Engineer: The target is the H15 domain of telomere repeat-binding factor 1 from Arabidopsis thaliana, and the binder is an antibody Fv.

Target sequence: PNVRLDSLIMEAIATLKEPGGCNKTTIGAYIEDQYHAPPDFKRLLSTKLKYLTSCGKLVKVKRKYRIPN

Starting design: VH: QVQLVQSGAEVKKPGSSVKVSCKASGYTSDFLSIHWVRQAPGQGLEWMGEIYLEYGSTDYNQRFKGRVTITADESTSTAYMELSSLRSEDTAVYYCARFGRRTFPEAYIWGQGTLVTVSS VL: DIVMTQTPLSLSVTPGQPASISCRSSQSLLSSNGHNLLHWYLQKPGQSPQLLIYEASNRFSGVPDRFSGSGSGTDFTLKISRVEAEDVGVYYCMQQLQSPYTFGQGTKLEIK

Co-folded model of the target and the binder:
């Protein structure tokens, strides 16, 4: 099994612990600092954040994403 | 660990194509990406391109424009590099490699290399 | 493309003496997060390249502490405090800041 973008997003939010959650730029910067991300990573990140929000694994308030209780 | 195992040596005629495989095994703590680097006899190292196996994203060195195609089969963790319209100058050892980031030293692994000889 | 220039291209060293290899890039290798995306590899005769130093100064697992890297931006140095016979091979610097990733021309280290 290989590392998955879903789990990296969760790792970023859980590690950074920003009040109210993390915006896309902050999540992306964390992942790009720690991992060798693909060249189309920003597009992949945007798509995945929308998906995780639509299925309830993340909550988006304004521009911030957080892990639900 | 991660191991990268490449297909065996090949002898090709000018104008033909070669396809080299690279199978990744073991756990990886970074995105599963495979890079291709070649080395002509007595020469330095030349990056050819990369592929991210999960997403199929590729990036190519433009000096190989139109001649190199990198593909992958995520289900078998195998990347392929195909070089077409071979010339004698393409005689080289072709390596697959992983280029990770600071946190994951096991992500800096190279395959054993595949000698491709192009001769008439 | 970022051009990587190594000096010297060849180095002959008496065992036990130090060695130093310079690598210069045509533009800064500092990432937006302040990391120098410059790596050093050793290719021993007949072998695949092996990583020595990643991100300018971090020694890869299993690499003896006689190897060290330094520098930032465009100017980087690999040092071997006491050269041993097993250190023979070609040393390459490589940048991973932007595609296409590029290598220096190599520095061949020999024992005299």
């Amino acid at each position: 099994p290989n590392v998955r973008l879903d789990s990296l997003i969760m790792e970023a939010i859980a590690t950074l612990k920003e009040p109210g959650g993390c915006n896309k730029t902050t999540i992306g910067a964390y992942i790009e600092d720690q991992y060798h991300a693909p060249p189309d990573f920003k597009r992949l990140l945007s798509t995945k954040l929308k998906y995780l929000t639509s299925c309830g694994k993340l909550v988006k308030v304004k521009r911030k994403y957080r892990i639900p209780n | 660990q991660v191991q990268l195992v490449q297909s065996g040596a090949e002898v090709k005629k000018p104008g033909s194509s070669v396809k080299v495989s690279c199978k990744a095994s073991g756990y990886t703590s970074d995105f599963l990406s495979i890079h291709w680097v070649r080395q002509a006899p007595g020469q330095g190292l030349e990056w050819m391109g990369e592929i991210y196996l999960e997403y199929g994203s590729t990036d190519y060195n433009q000096r190989f424009k139109g001649r190199v195609t990198i593909t992958a089969d995520e289900s078998t963790s195998t990347a392929y590099m195909e070089l077409s319209s071979l010339r004698s100058e393409d005689t080289a050892v072709y390596y697959c490699a992983r280029f990770g980031r600071r946190t994951f030293p096991e992500a800096y692994i190279w395959g054993q290399g595949t000698l491709v000889t192009v001769s008439s | 493309d970022i051009v990587m220039t190594q000096t010297p291209l060849s180095l002959s060293v008496t065992p036990g003496q130090p060695a130093s290899i310079s690598c210069r890039s045509s533009q800064s290798l500092l990432s937006s997060n302040g990391h120098n995306l410059l790596h050093w590899y050793l290719q021993k005769p007949g072998q695949s390249p092996q990583l020595l130093i990643y991100e300018a100064s971090n020694r890869f697992s299993g690499v003896p502490d006689r190897f060290s890297g330094s520098g930032s931006g465009t100017d980087f140095t690999l040092k071997i405090s006491r050269v041993e016979a097993e250190d023979v091979g070609v040393y390459y610097c490589m940048q991973q800041l932007q595609s296409p990733y590029t290598f220096g021309q190599g520095t061949k280290l020999e024992i005299k």

Where does the antibody sit?

Analyst: On the target's loop from Y35 to D40, the neighboring helices and the N-terminus. Binder residues carry HC or LC for heavy or light chain, and numbering is sequential along each chain. Every structure and outcome here comes from computation rather than measurement.

Engineer: Each step alters the best design so far, the template. Tell me what HC T28N does to predicted affinity.

Analyst: Lowers it. HC T28, in CDR-H1, only grazes target P1, N2 and V3. The variant cannot be placed reliably, so contacts offer no explanation.

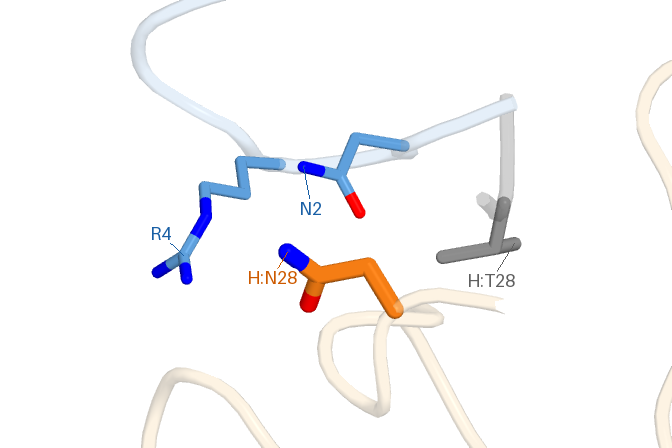
HC T28N near target N2 and R4, with the old binder overlaid on the new pose (old side chain gray, new orange, target residues blue). Only one of the repeated predictions is pictured each time, with dashes for its possible hydrogen bonds; the text goes by what most predictions agree on, which may be fewer bonds.

Engineer: Can a variant with HC Y52W and HC E54Y out-bind the template?

Analyst: Yes, by a large predicted margin, and it becomes the template. In CDR-H2, tryptophan keeps tyrosine's packing along target H36 to P39 and its hydrogen bond to the H36 backbone, while giving up two others. HC Y54 only brushes target R4, much as the glutamate does. The broader ring may cover the proline-rich loop better, but neither substitution is tested alone.

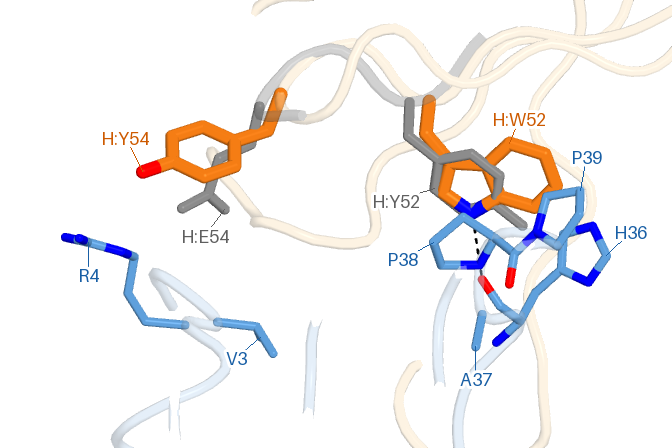
HC Y52W and HC E54Y with target V3, R4 and H36 to P39.

Engineer: In the computational model, does HC Y55G tighten or loosen the complex?

Analyst: It loosens it. This CDR-H2 tyrosine rests against target L44, while glycine makes no lasting contact, probably leaving that hydrophobic side chain uncovered. The hydrogen bond from HC S57 to target D40 also goes.

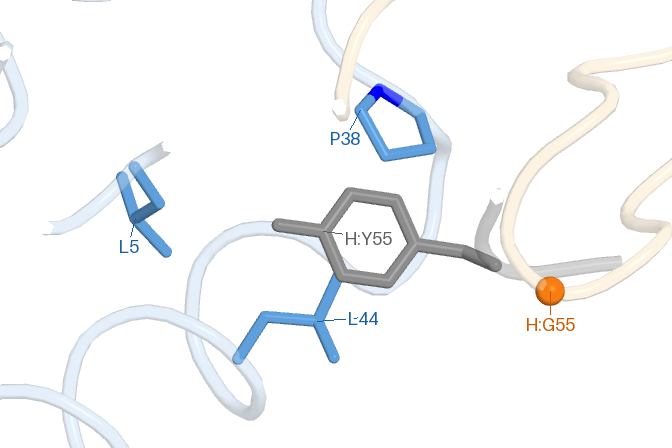
HC Y55G with target L5, P38 and L44.

Engineer: Would HC Y27V with HC F104L be a step backward?

Analyst: Yes, predicted binding worsens. HC F104, in CDR-H3, lies against target V3 and Y35, whereas leucine hardly reaches Y35. Neither residue at HC 27 holds the target, so the lost ring is the likelier cause, though the pairing leaves that open.

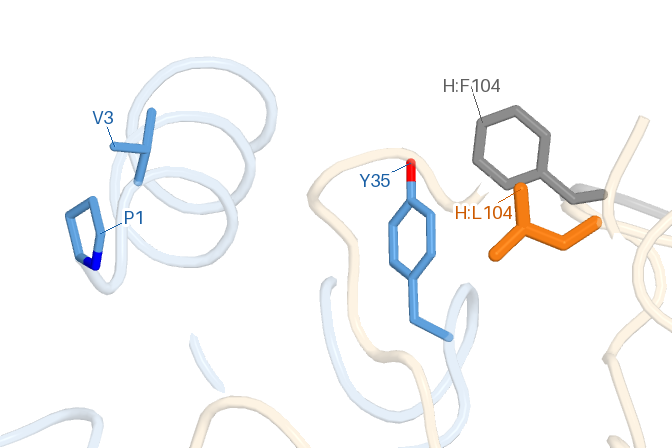
HC F104L with target P1, V3 and Y35.

Engineer: What does HC F31T do to affinity?

Analyst: Lowers it, in the prediction. This CDR-H1 phenylalanine nestles among target L5, L8, I31, Y35, A37, P38 and F41. Threonine keeps only L5 and Y35 and adds a hydrogen bond to the target's V3 backbone, apparently poor compensation for vacating a hydrophobic pocket.

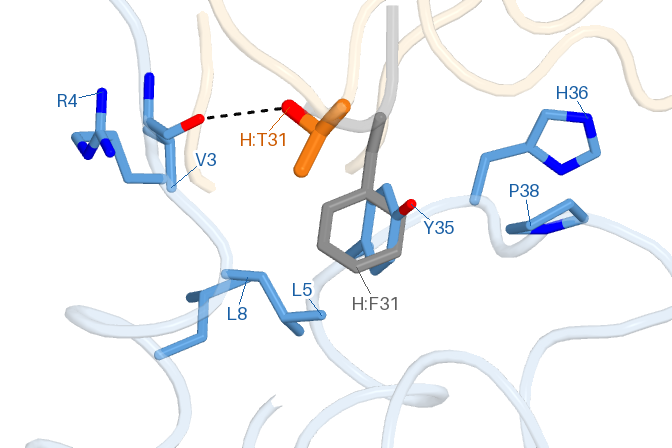
HC F31T with target V3, L5, L8, Y35 and P38.

Engineer: Can the LC Y101K variant out-bind the template?

Analyst: No, it is predicted to fall slightly short. The CDR-L3 tyrosine leans on target H36, which lysine merely skims. A flat ring probably supports the histidine better than a flexible, charged chain.

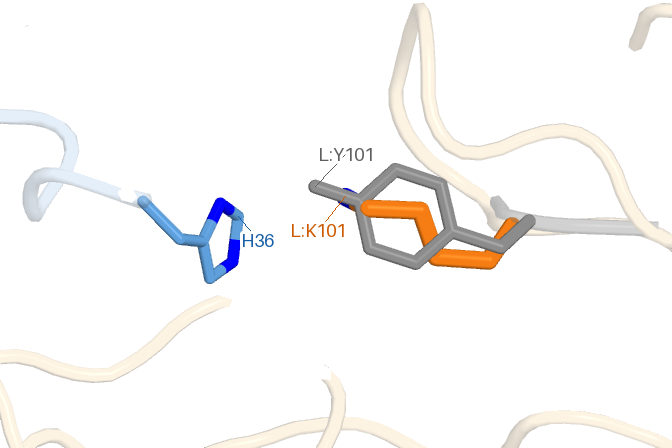
LC Y101K with target H36.

Engineer: Does LC H35R tighten or loosen the modelled complex?

Analyst: It loosens it. The CDR-L1 histidine hydrogen-bonds to target D33. Arginine bonds to that residue's backbone instead of forming a salt bridge, and HC R101 stops packing against target Y35 and H36. The longer side chain may unsettle its neighbors.

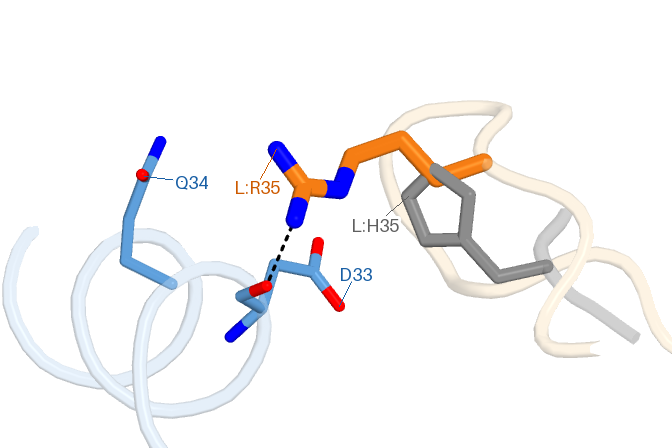
LC H35R with target D33 and Q34.

Engineer: Would HC E50H set this binder back?

Analyst: Yes, predicted binding worsens sharply. The CDR-H2 glutamate touches and hydrogen-bonds to target H36, and a carboxylate plausibly suits that ring better than another histidine. The variant has no trustworthy pose to confirm this.

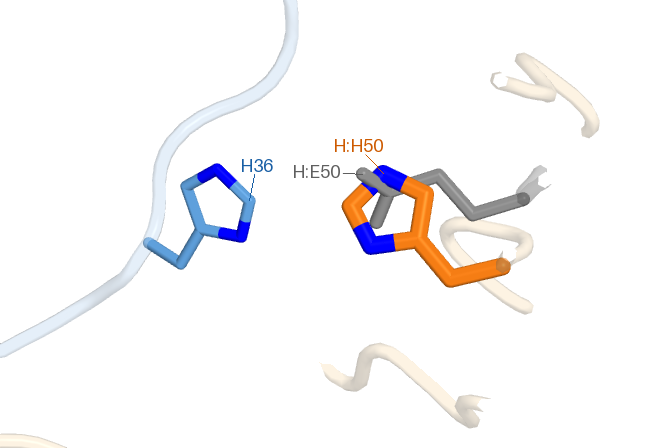
HC E50H with target H36.

Engineer: Tell me what HC T28F does to predicted affinity.

Analyst: Leaves it about unchanged, so the template stays. Both residues bond to target V3 backbone to backbone, which needs no particular side chain. The ring adds no contact, and HC F31 loses touch with target L8.

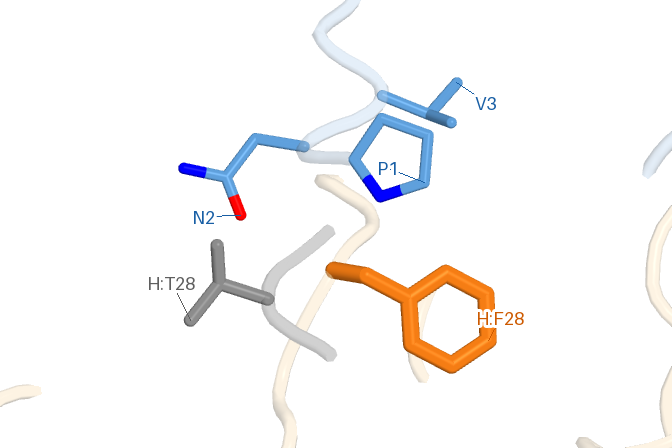
HC T28F with target P1, N2 and V3.

Engineer: Can HC T28N, made on the current template, out-bind it?

Analyst: Yes, slightly, in the prediction, and it is carried forward. Asparagine keeps the backbone bond to target V3 and adds one to P1. The same substitution hurts the starting design, so its effect seems to depend on the CDR-H2 changes now present.

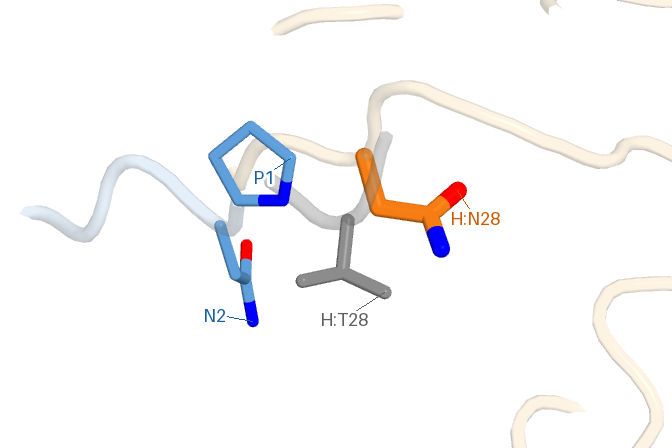
HC T28N with target P1 and N2.

Engineer: In the model, do HC W52F and LC Q96D together tighten or loosen the complex?

Analyst: They loosen it. Phenylalanine still covers target H36 to P39, but it has no ring NH and loses the bond to the H36 backbone. Aspartate at LC 96, in CDR-L3, drops glutamine's faint contact with target H36. Either loss could contribute.

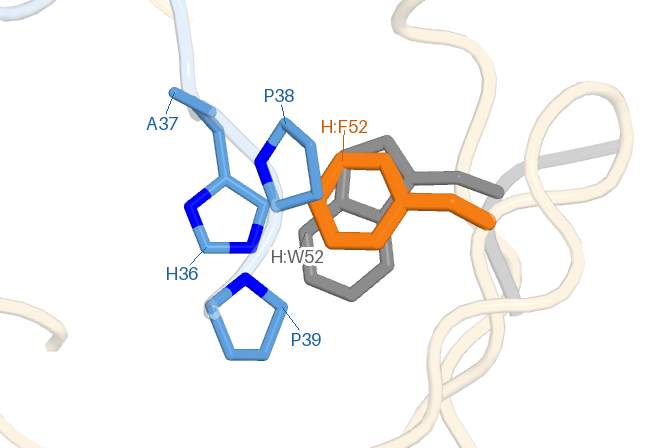
HC W52F with target H36, A37, P38 and P39.

Engineer: Would HC Y55F be a step backward?

Analyst: No, a predicted step forward, and it joins the template. Tyrosine reaches only target L44, while phenylalanine also meets L5 and P38. Without the hydroxyl, the ring seems to settle further into this nonpolar patch. Nearby, HC S57 gains contact with target P38, and HC D59 with target P39.

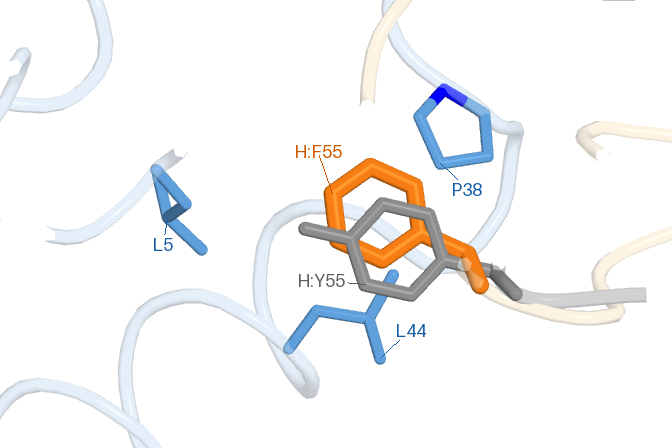
HC Y55F with target L5, P38 and L44.

Engineer: What do HC E50H and LC H35R together do to affinity?

Analyst: They lower predicted affinity greatly. They replace hydrogen-bond partners of target H36 and D33, and no dependable pose emerges. Each is unfavorable alone, and combining them brings no rescue.

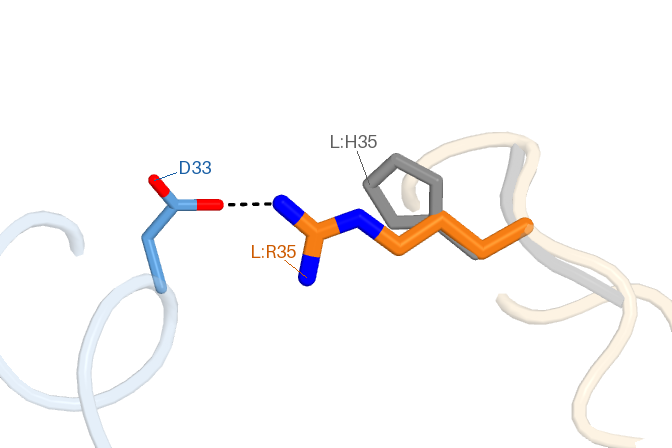
LC H35R near target D33, with the old binder overlaid on the new pose.

Engineer: Can the HC F55G variant out-bind the template?

Analyst: No, it falls far short in the model. Glycine gives up the ring's contacts with target L5, P38 and L44, and HC S57 and HC D59 come away from the target's prolines. The drop exceeds that from tyrosine, consistent with phenylalanine contributing more.

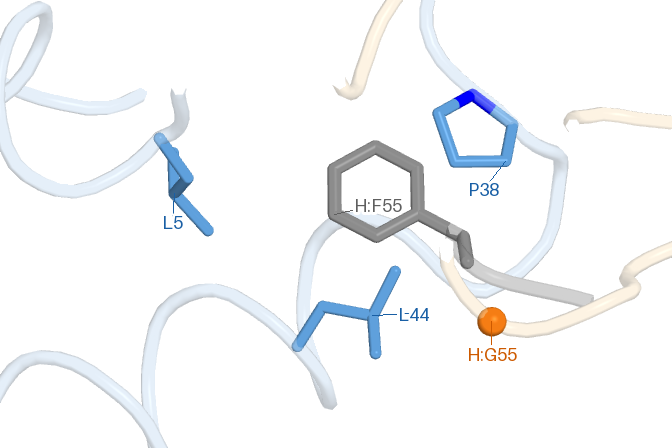
HC F55G with target L5, P38 and L44.

Engineer: Do HC S29Q and HC W52Y tighten or loosen the computed complex?

Analyst: They loosen it greatly. Glutamine in CDR-H1 makes fuller contact with target V3 than serine, but HC D30 loses its backbone bond there. Tyrosine regains hydrogen bonds to target H36 and A37 yet lets go of P39. Covering the loop may matter more than extra hydrogen bonds, though the two substitutions cannot be separated.

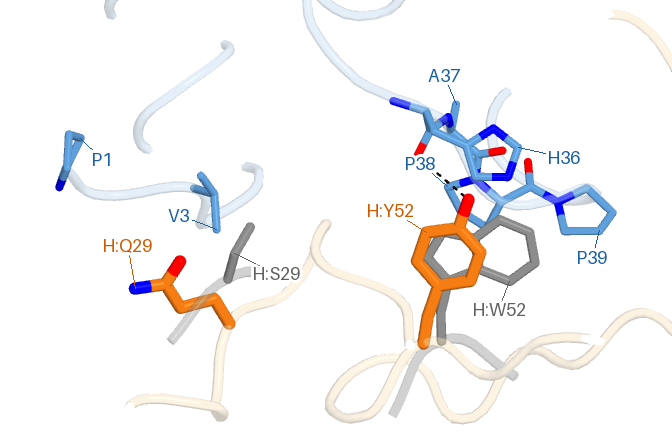
HC W52Y and HC S29Q with target P1, V3 and H36 to P39.

Engineer: Would HC S57Y with LC H35N be a setback?

Analyst: Yes, predicted binding is much worse. The CDR-H2 serine touches target P38 and hydrogen-bonds to D40, and tyrosine trades both for contact with P39. LC N35 still bonds to target D33. HC F31 and HC F55 both lose target L5, so the added bulk may shift the fit, although the LC change could share the blame.

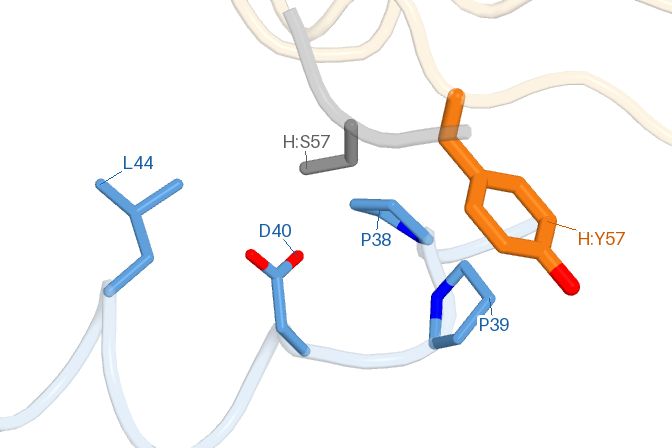
HC S57Y with target P38, P39, D40 and L44.

Engineer: Tell me what HC N28S with HC F55G does to affinity.

Analyst: Lowers it steeply, by prediction. Serine keeps the backbone bond to target V3 and adds contacts with P1, N2 and R4, while glycine again abandons target L5, P38 and L44. The N-terminal gains apparently cannot offset removing the ring, which is very costly even alone.

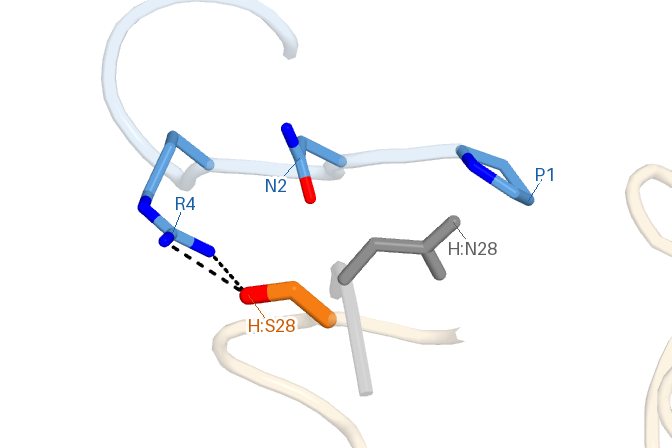
HC N28S with target P1, N2 and R4.

Engineer: Can a variant with HC F31M and LC Q96N out-bind the template?

Analyst: No, its predicted binding falls short. Methionine retains target Y35, A37 and F41 but misses L5, L8 and I31, suggesting that a slim chain fills the pocket less well than a ring. The shorter LC N96 also loses a marginal contact with target H36, so the cause may be shared.

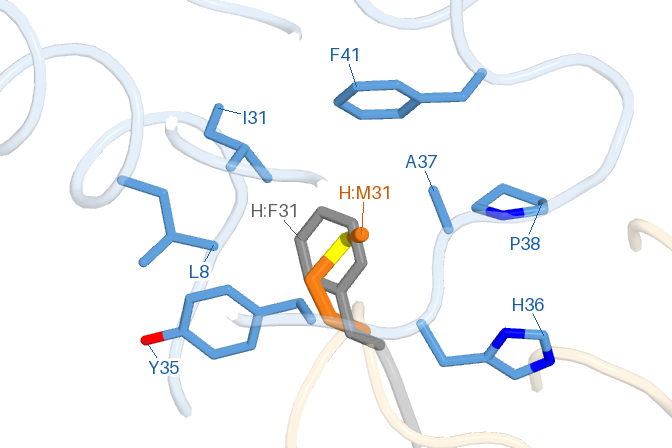
HC F31M with target L8, I31, Y35, A37 and F41.

Engineer: Which design comes out best overall?

Analyst: The one carrying HC T28N, HC Y52W, HC E54Y and HC Y55F. It is predicted to bind far better than the start, with moderate confidence in the modelled interface.

Final design: VH: QVQLVQSGAEVKKPGSSVKVSCKASGYNSDFLSIHWVRQAPGQGLEWMGEIWLYFGSTDYNQRFKGRVTITADESTSTAYMELSSLRSEDTAVYYCARFGRRTFPEAYIWGQGTLVTVSS VL: DIVMTQTPLSLSVTPGQPASISCRSSQSLLSSNGHNLLHWYLQKPGQSPQLLIYEASNRFSGVPDRFSGSGSGTDFTLKISRVEAEDVGVYYCMQQLQSPYTFGQGTKLEIK

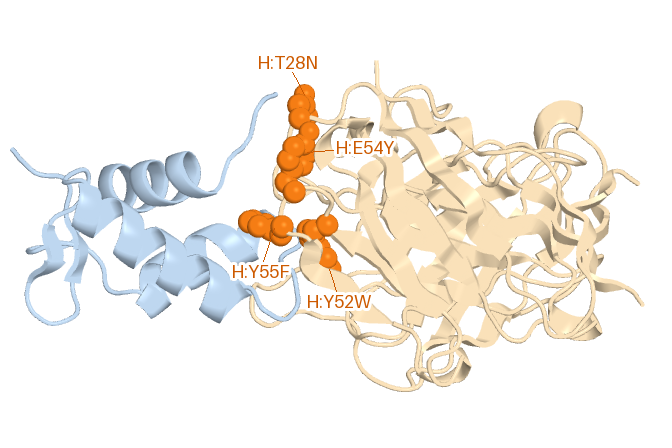
The whole final complex, with the target pale blue, the binder pale orange and side chains that differ from the start as orange spheres.

Engineer: What does this target want from a binder?

Analyst: The predictions favor aromatic rings on its nonpolar surfaces: phenylalanine at HC 31 in the pocket around target L8, I31 and F41, and phenylalanine over tyrosine at HC 55, against target L5, P38 and L44. They also favor tryptophan at HC 52 along target H36 to P39, and phenylalanine at HC 104 on target V3 and Y35, though that evidence comes from paired substitutions. The separate worth of HC Y54 is unknown.

Around that core, they favor glutamate at HC 50 and, more mildly, tyrosine at LC 101 beside target H36, histidine at LC 35 for target D33, and probably a small hydrogen-bonding residue at HC 57 for target D40. HC N28 and HC D30 hold the backbone of the target's N-terminus, with asparagine offering only a slight, context-dependent gain.

They argue against shrinking the central rings, putting histidine at HC 50 or arginine at LC 35, and trading hydrophobic packing for extra polar contacts at the edge.